The target was a bacterial RCK C-terminal domain-containing protein.

Target sequence: MDYLELSPDISIVEMRAPKRYIGQSLAQADLRQKYGLTVIAVRRQDEMIINPPAEFVIEPGDELIVIGAMEGAEQLSE

Starting nanobody (both chains numbered sequentially): QVQLVESGGGLVQAGGSLRLSCAASGNTFLLYIVGWYRQTPGSQRELVATIIMVRNKEAGNTNYVDSVKGRFTISGDNAKNTVYLQMSSLKPEDTAVYYCNLNYYNPPSQGLDEYWGQGTQVTVSS

Modelled complex:
Amino acid sequence: MDYLELSPDISIVEMRAPKRYIGQSLAQADLRQKYGLTVIAVRRQDEMIINPPAEFVIEPGDELIVIGAMEGAEQLSE
Amino acid sequence: QVQLVESGGGLVQAGGSLRLSCAASGNTFLLYIVGWYRQTPGSQRELVATIIMVRNKEAGNTNYVDSVKGRFTISGDNAKNTVYLQMSSLKPEDTAVYYCNLNYYNPPSQGLDEYWGQGTQVTVSS
């Protein structure tokens, strides 16, 4: 699932972790404040990590499953 | 408040089947994620299967750990706020306490609210 609209202002988006955030924790990346997005899960290879903690470090190849406005997800993926 | 009730555990012979249920009471959710975890004594809980449930949509994205693929199926019934784990071709190594874990998206806080069930024992005899 790359994109699913839940309501006019809320979507779920699965995306490759942007290179600029590799090596950062979720706390350091602060995607909620920067983009209005909440990370609900991370897919690492074939393993799903649900509701990762703030200390979770983003690694190469991670796919982020995020929820929020589509505009924020588009900005994050740039 | 959300309460989770697991049911469906028990004793079964190897090769048999069980169906676990996780029923959530309290709220109608926009989006929630259910994970079935299992735990043996002396070990950490380990994830077994996940499903993403979305209001007014068919059952969502499912994921399984390799050791249960092809044997376990996770499914959901949005009308009942209930998630099921169908366990088939059971092996003695599947013996564990199974817990359901629910995380729902809370739009006002933009966060996930997490809940755990009490656990249900599954014992597979050889």

All structures and effects on binding described here came from computational prediction, not from experiment.

The first trial put proline in place of Gln110 and aspartate in place of Gly111, both in the nanobody's CDR3. Gln110 had hydrogen-bonded to the target's Arg32, Gly36 and Thr38, while Gly111 only grazed Arg32 and Thr38. Against the starting design, the initial reference, the pair was predicted to be very harmful. Pro110 held only Arg32, and packing on the target's Leu6 and Ile10 diminished, perhaps because the loop had stiffened.

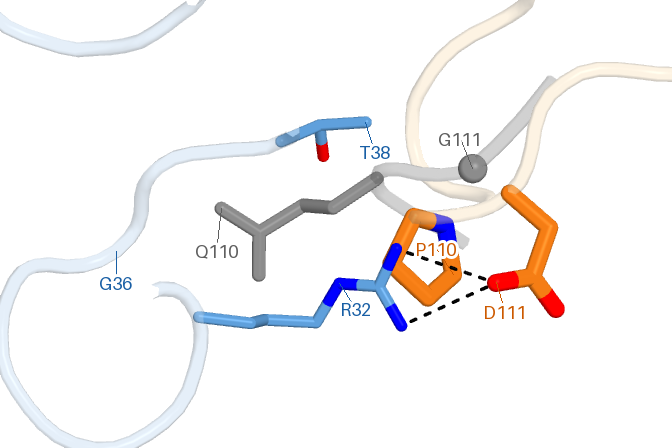
Pro110 and Asp111 near the target's Arg32, Gly36 and Thr38, with old side chains gray, new ones orange and target residues blue. Here and below, any dashes link polar atoms that lie close in one sampled model; the discussion ignores those that don't recur across predictions.

Next came leucine alone in place of the same hydrogen-bonding Gln110. This was predicted to be helpful and became the reference. Leu110 kept the backbone hydrogen bond to the target's Thr38, and contacts shifted elsewhere, with the binder's Ile52 now meeting the target's Ile50. The glutamine amide was apparently dispensable, although the contacts did not clearly explain the gain.

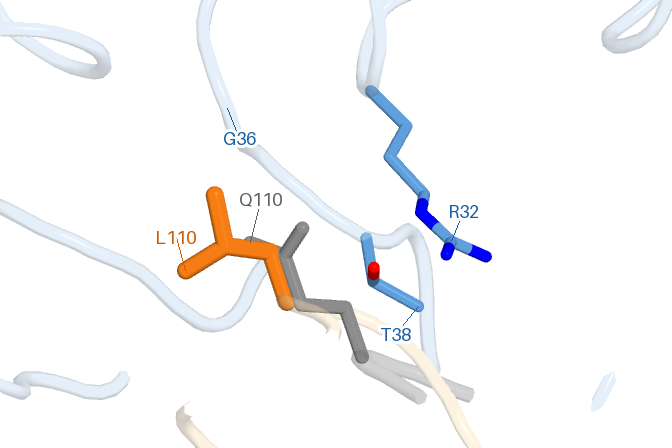
Leucine at binder position 110, with the target's Arg32, Gly36 and Thr38.

The third trial placed phenylalanine at CDR3 positions Tyr105, which lay against the target's Ile10 and Ile67, and Leu112, which touched its Thr38. The prediction was very harmful, with no reliable binding arrangement. Either the missing hydroxyl or the added bulk could have been responsible.

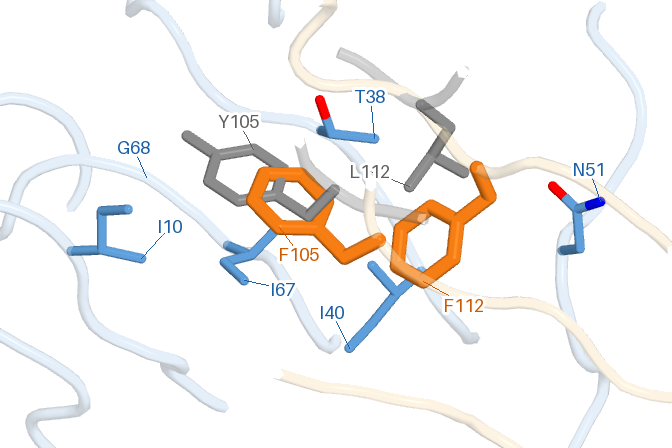
Phe105 and Phe112 among the target's Ile10, Thr38, Ile40, Asn51, Ile67 and Gly68.

Leucine in place of Pro107 was then combined with isoleucine in place of Gly111. The proline had rested on the target's Ile10, and the glycine had skimmed Arg32 and Thr38. Together they were predicted to be severely harmful. The complex could not be modelled with confidence, possibly because both substitutions changed the backbone preferences of CDR3.

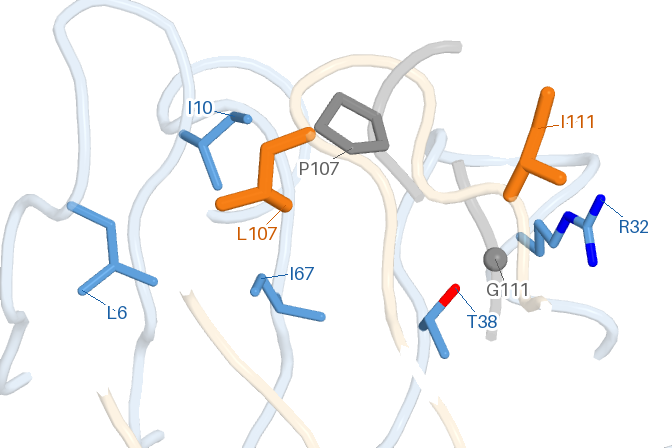
Leu107 and Ile111, overlaid on the earlier pose, near the target's Ile10, Arg32 and Thr38.

The fifth trial put glutamine in place of CDR3's Asn103, which only brushed the target's Asn51. Small as it was, the substitution was predicted to be very harmful. No dependable pose emerged, a result that so marginal a contact did not explain.

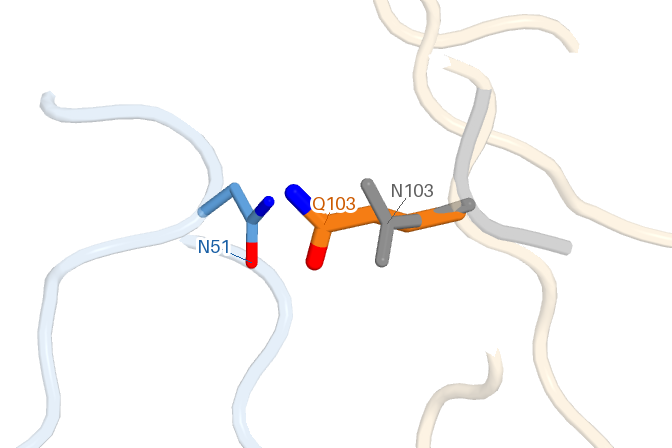
Gln103, overlaid on the earlier pose, beside the target's Asn51.

Isoleucine in place of CDR1's Leu30, which packed against the target's Leu6, was tried with glutamate in place of the lightly touching Gly111. The combination was predicted to be strongly harmful. Ile30 only grazed the target's Leu6 and Ile10, and Glu111 made no salt bridge with its Arg32. Poorer nonpolar fit or lost loop flexibility may have mattered.

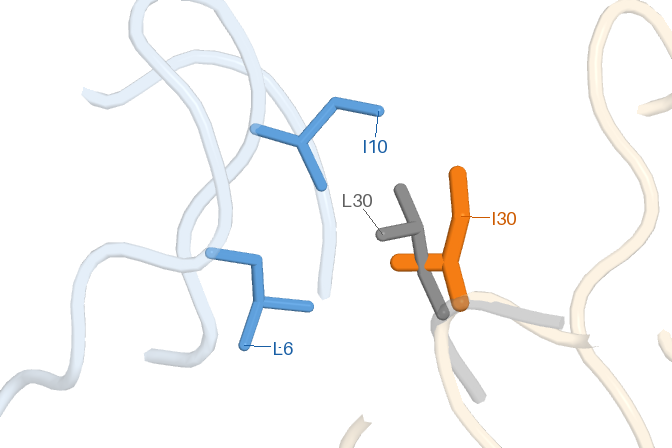
Isoleucine at binder position 30, with the target's Leu6 and Ile10.

The seventh trial introduced leucine in place of both Thr50, a CDR2 residue touching the target's Ile50, and Tyr105, on the target's Ile10 and Ile67. It was predicted to be very harmful and left the binder's placement uncertain. Leucine may have been a poor stand-in for the flat tyrosine ring, but the two effects were inseparable.

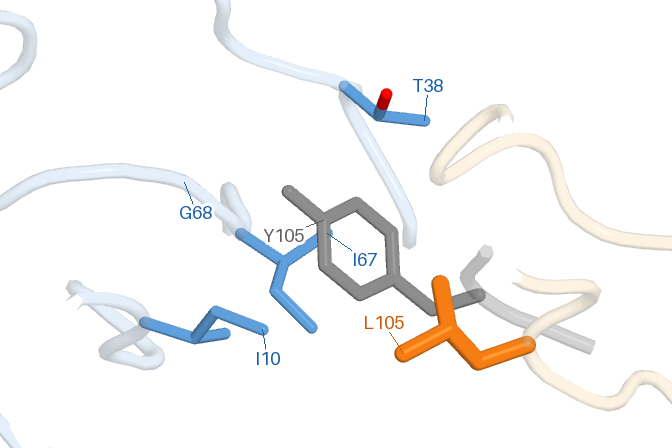
Leu105 near the target's Ile10, Thr38, Ile67 and Gly68.

Isoleucine in place of Thr50 was next paired with glutamine in place of Asn103, again at the contacts with the target's Ile50 and Asn51. Predicted to be helpful, this pair became the reference. Both positions kept their partners. Since Gln103 alone had fared badly, isoleucine made the difference in this background, probably by keeping threonine's branched shape while offering a wholly nonpolar surface.

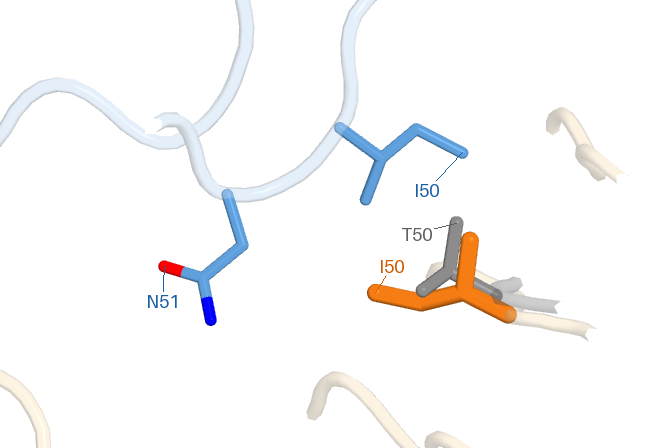
The binder's new Ile50 beside the target's Ile50 and Asn51.

The ninth trial put phenylalanine in place of that binder Ile50 and tyrosine in place of CDR2's Lys57, which lay along the target's Leu4. The result was predicted to be highly harmful. No trustworthy pose remained, and either ring might have crowded its site.

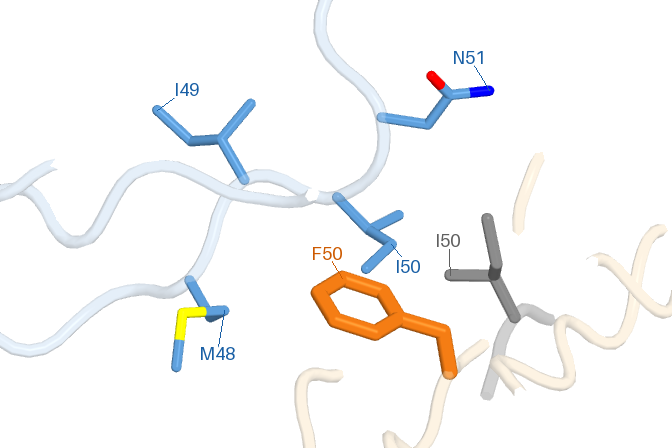
The binder's Phe50 near target residues Met48 through Asn51.

Glutamate was then tested in place of Leu30, which now covered the target's Leu6 and Ile10. On its own it was predicted to be very harmful. The model found no convincing complex, consistent with the cost of pressing a charge against nonpolar side chains.

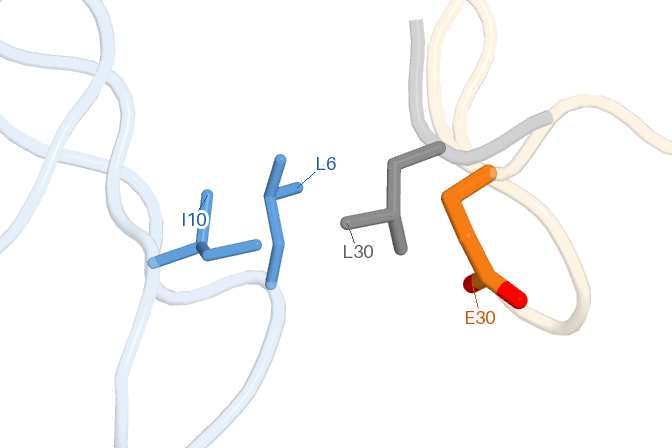
Glu30 with the target's Leu6 and Ile10.

The eleventh trial put glutamate in place of Leu110, which by then packed on the target's Arg32 and Gly36 and made a backbone hydrogen bond to Thr38. A very harmful effect was predicted. Glu110 formed a salt bridge with Arg32 but gave up the leucine's packing and hydrogen bond. An ion pair was apparently poor compensation for that close fit.

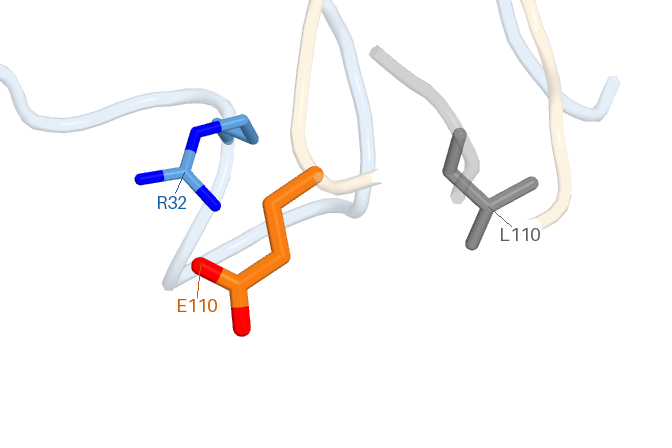
Glu110 and the target's Arg32, with the old binder overlaid on the new pose.

Isoleucine in place of Leu30 returned, now with glutamate in place of Tyr105. The old residues had flanked the target's Ile10, also reaching Leu6 and Ile67, respectively. This was predicted to be severely harmful, yielding no credible pose. Reshaping one nonpolar contact while charging the other plausibly disrupted the patch.

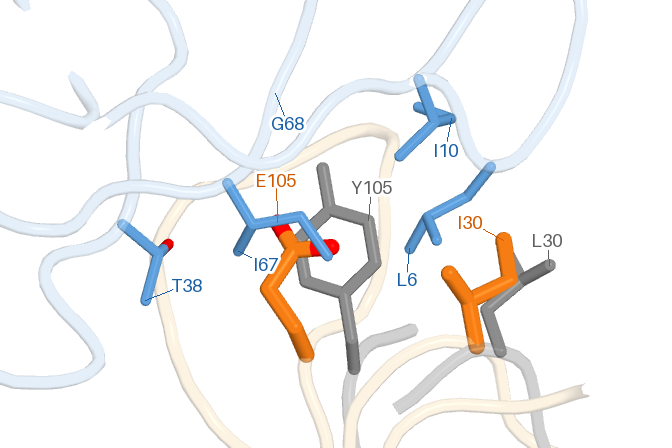
Ile30 and Glu105, overlaid on the earlier pose, near the target's Leu6, Ile10 and Ile67.

The thirteenth trial put valine in place of both Leu30 and Leu31 in CDR1. Between them, these leucines had covered the target's Leu6, Ile10, Ile12, Ile40 and Ile67. Shortening them was predicted to be very harmful. The binder had no well-defined position, perhaps because valine could not reach far enough.

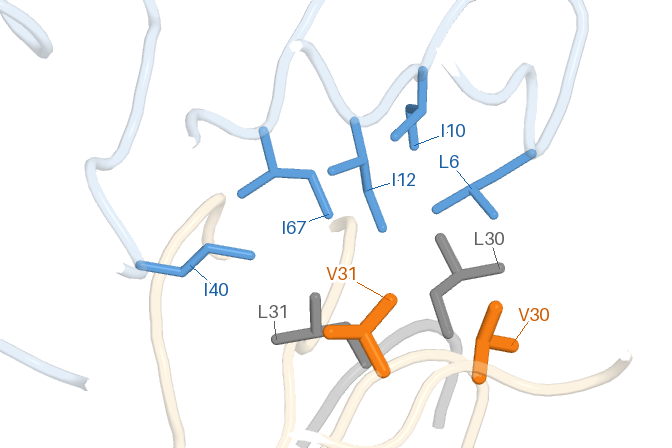
Val30 and Val31 facing the target's Leu6, Ile10, Ile12, Ile40 and Ile67.

Methionine in place of CDR2's Ile52, which touched the target's Ile50, accompanied glutamate in place of Pro107, which by now had no steady contact. The pair was predicted to be helpful and was carried forward as the reference. Met52 reached the target's Ile40 as well as Ile50, while Glu107 packed on Ile10 despite the nearby like charge of Asp9. Broader packing probably contributed, though neither substitution was isolated.

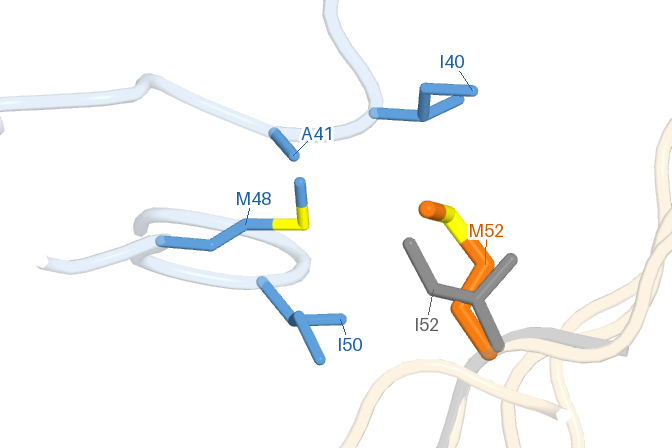
Met52 among the target's Ile40, Ala41, Met48 and Ile50.

The fifteenth trial used tyrosine in place of Leu31 and valine in place of Ile33. These CDR1 residues had contacted the target's Ile12, Ile40 and Ile67, and its Ile50 and Asn51, respectively. The change was predicted to be harmful. Tyr31 lost Ile12 and Val33 lost Ile50, suggesting that neither shape fitted as well.

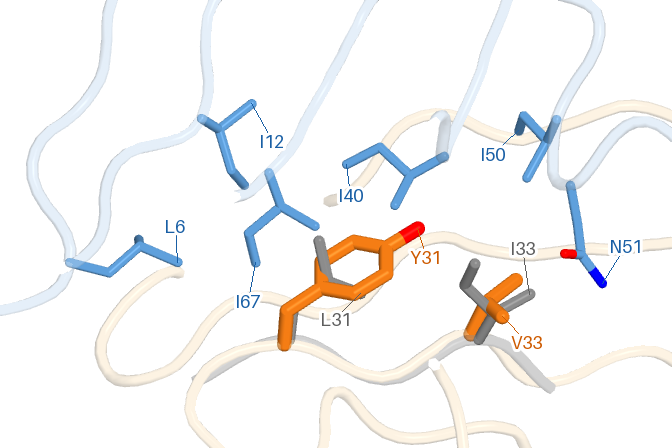
Tyr31 and Val33 near the target's Ile12, Ile40, Ile50, Asn51 and Ile67.

Proline in place of that same Leu31 was then joined by tyrosine in place of Lys57, the partner of the target's Leu4. The prediction was strongly harmful. Pro31 traded the target's Ile40 for Leu6, Tyr57 found no steady partner, and the binder's Leu30 lost its packing. Proline may have distorted CDR1.

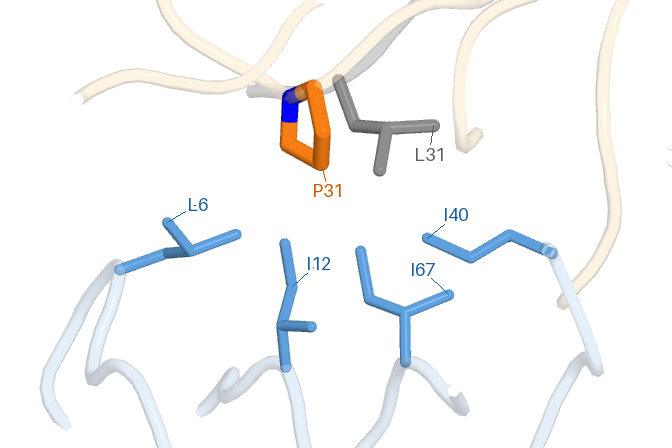
Pro31 with the target's Leu6, Ile12, Ile40 and Ile67.

The seventeenth trial put isoleucine in place of CDR2's Val54, which sat on the target's Leu6 and Ile12. It was predicted to be harmless but no improvement, so valine stayed. Ile54 retained only Ile12, and the extra carbon seemed to add nothing useful.

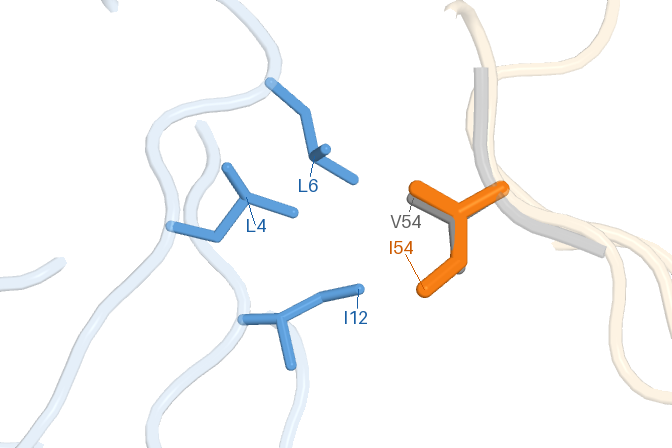
Ile54 near the target's Leu4, Leu6 and Ile12.

Threonine in place of CDR2's Asn56, which had no steady contact, was combined with isoleucine in place of Gly111, at the edge of the target's Arg32 and Thr38. This was predicted to be very harmful. Ile111 packed on Arg32 and Thr56 grazed Leu4, but the binder's Leu30, Leu31 and Lys57 all lost contacts. A side chain at 111 may have displaced the binder.

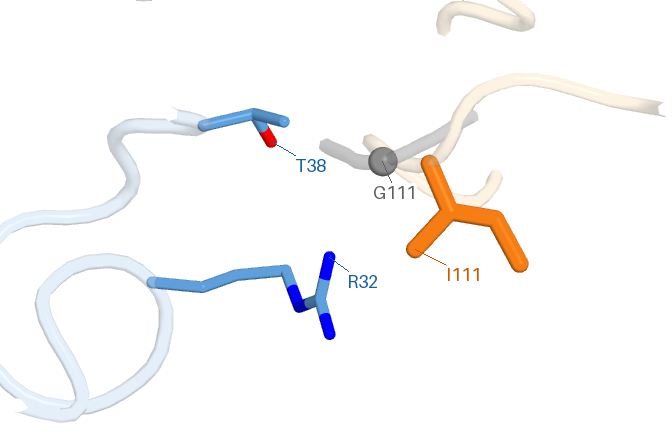
Ile111 beside the target's Arg32 and Thr38.

The best design came from the fourteenth trial and carried Ile50, Met52, Gln103, Glu107 and Leu110. Its modelled interface was confident, and its predicted binding was far better than at the start.

Final sequence: QVQLVESGGGLVQAGGSLRLSCAASGNTFLLYIVGWYRQTPGSQRELVAIIMMVRNKEAGNTNYVDSVKGRFTISGDNAKNTVYLQMSSLKPEDTAVYYCNLQYYNEPSLGLDEYWGQGTQVTVSS

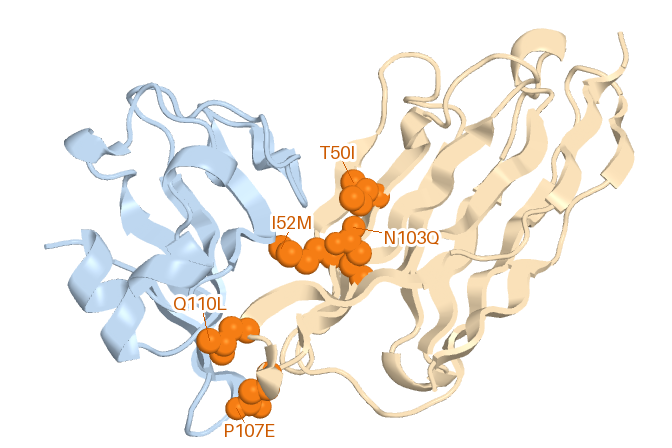
The final complex, with the target pale blue, the binder pale orange and the substituted side chains as orange spheres.

Overall, the predictions favored well-fitted nonpolar side chains against the target's strands. The binder's Leu30, Leu31, Val54 and Tyr105 covered the patch formed by the target's Leu6, Ile10, Ile12, Ile40 and Ile67, with isoleucine tolerated at 54. The binder's Ile33, Ile50 and Met52 gathered around the target's Ile50. At binder position 110, leucine was preferred, packing on the target's Arg32 and Gly36 and keeping a backbone hydrogen bond to Thr38.

The predictions disfavored glutamate at binder positions 30 and 110, even when it gained a salt bridge. Every variant that replaced Leu31, Lys57, Tyr105 or Gly111 also fared worse, although always with a second substitution. The safest course was therefore to keep those residues and extend nonpolar packing without disturbing the loops.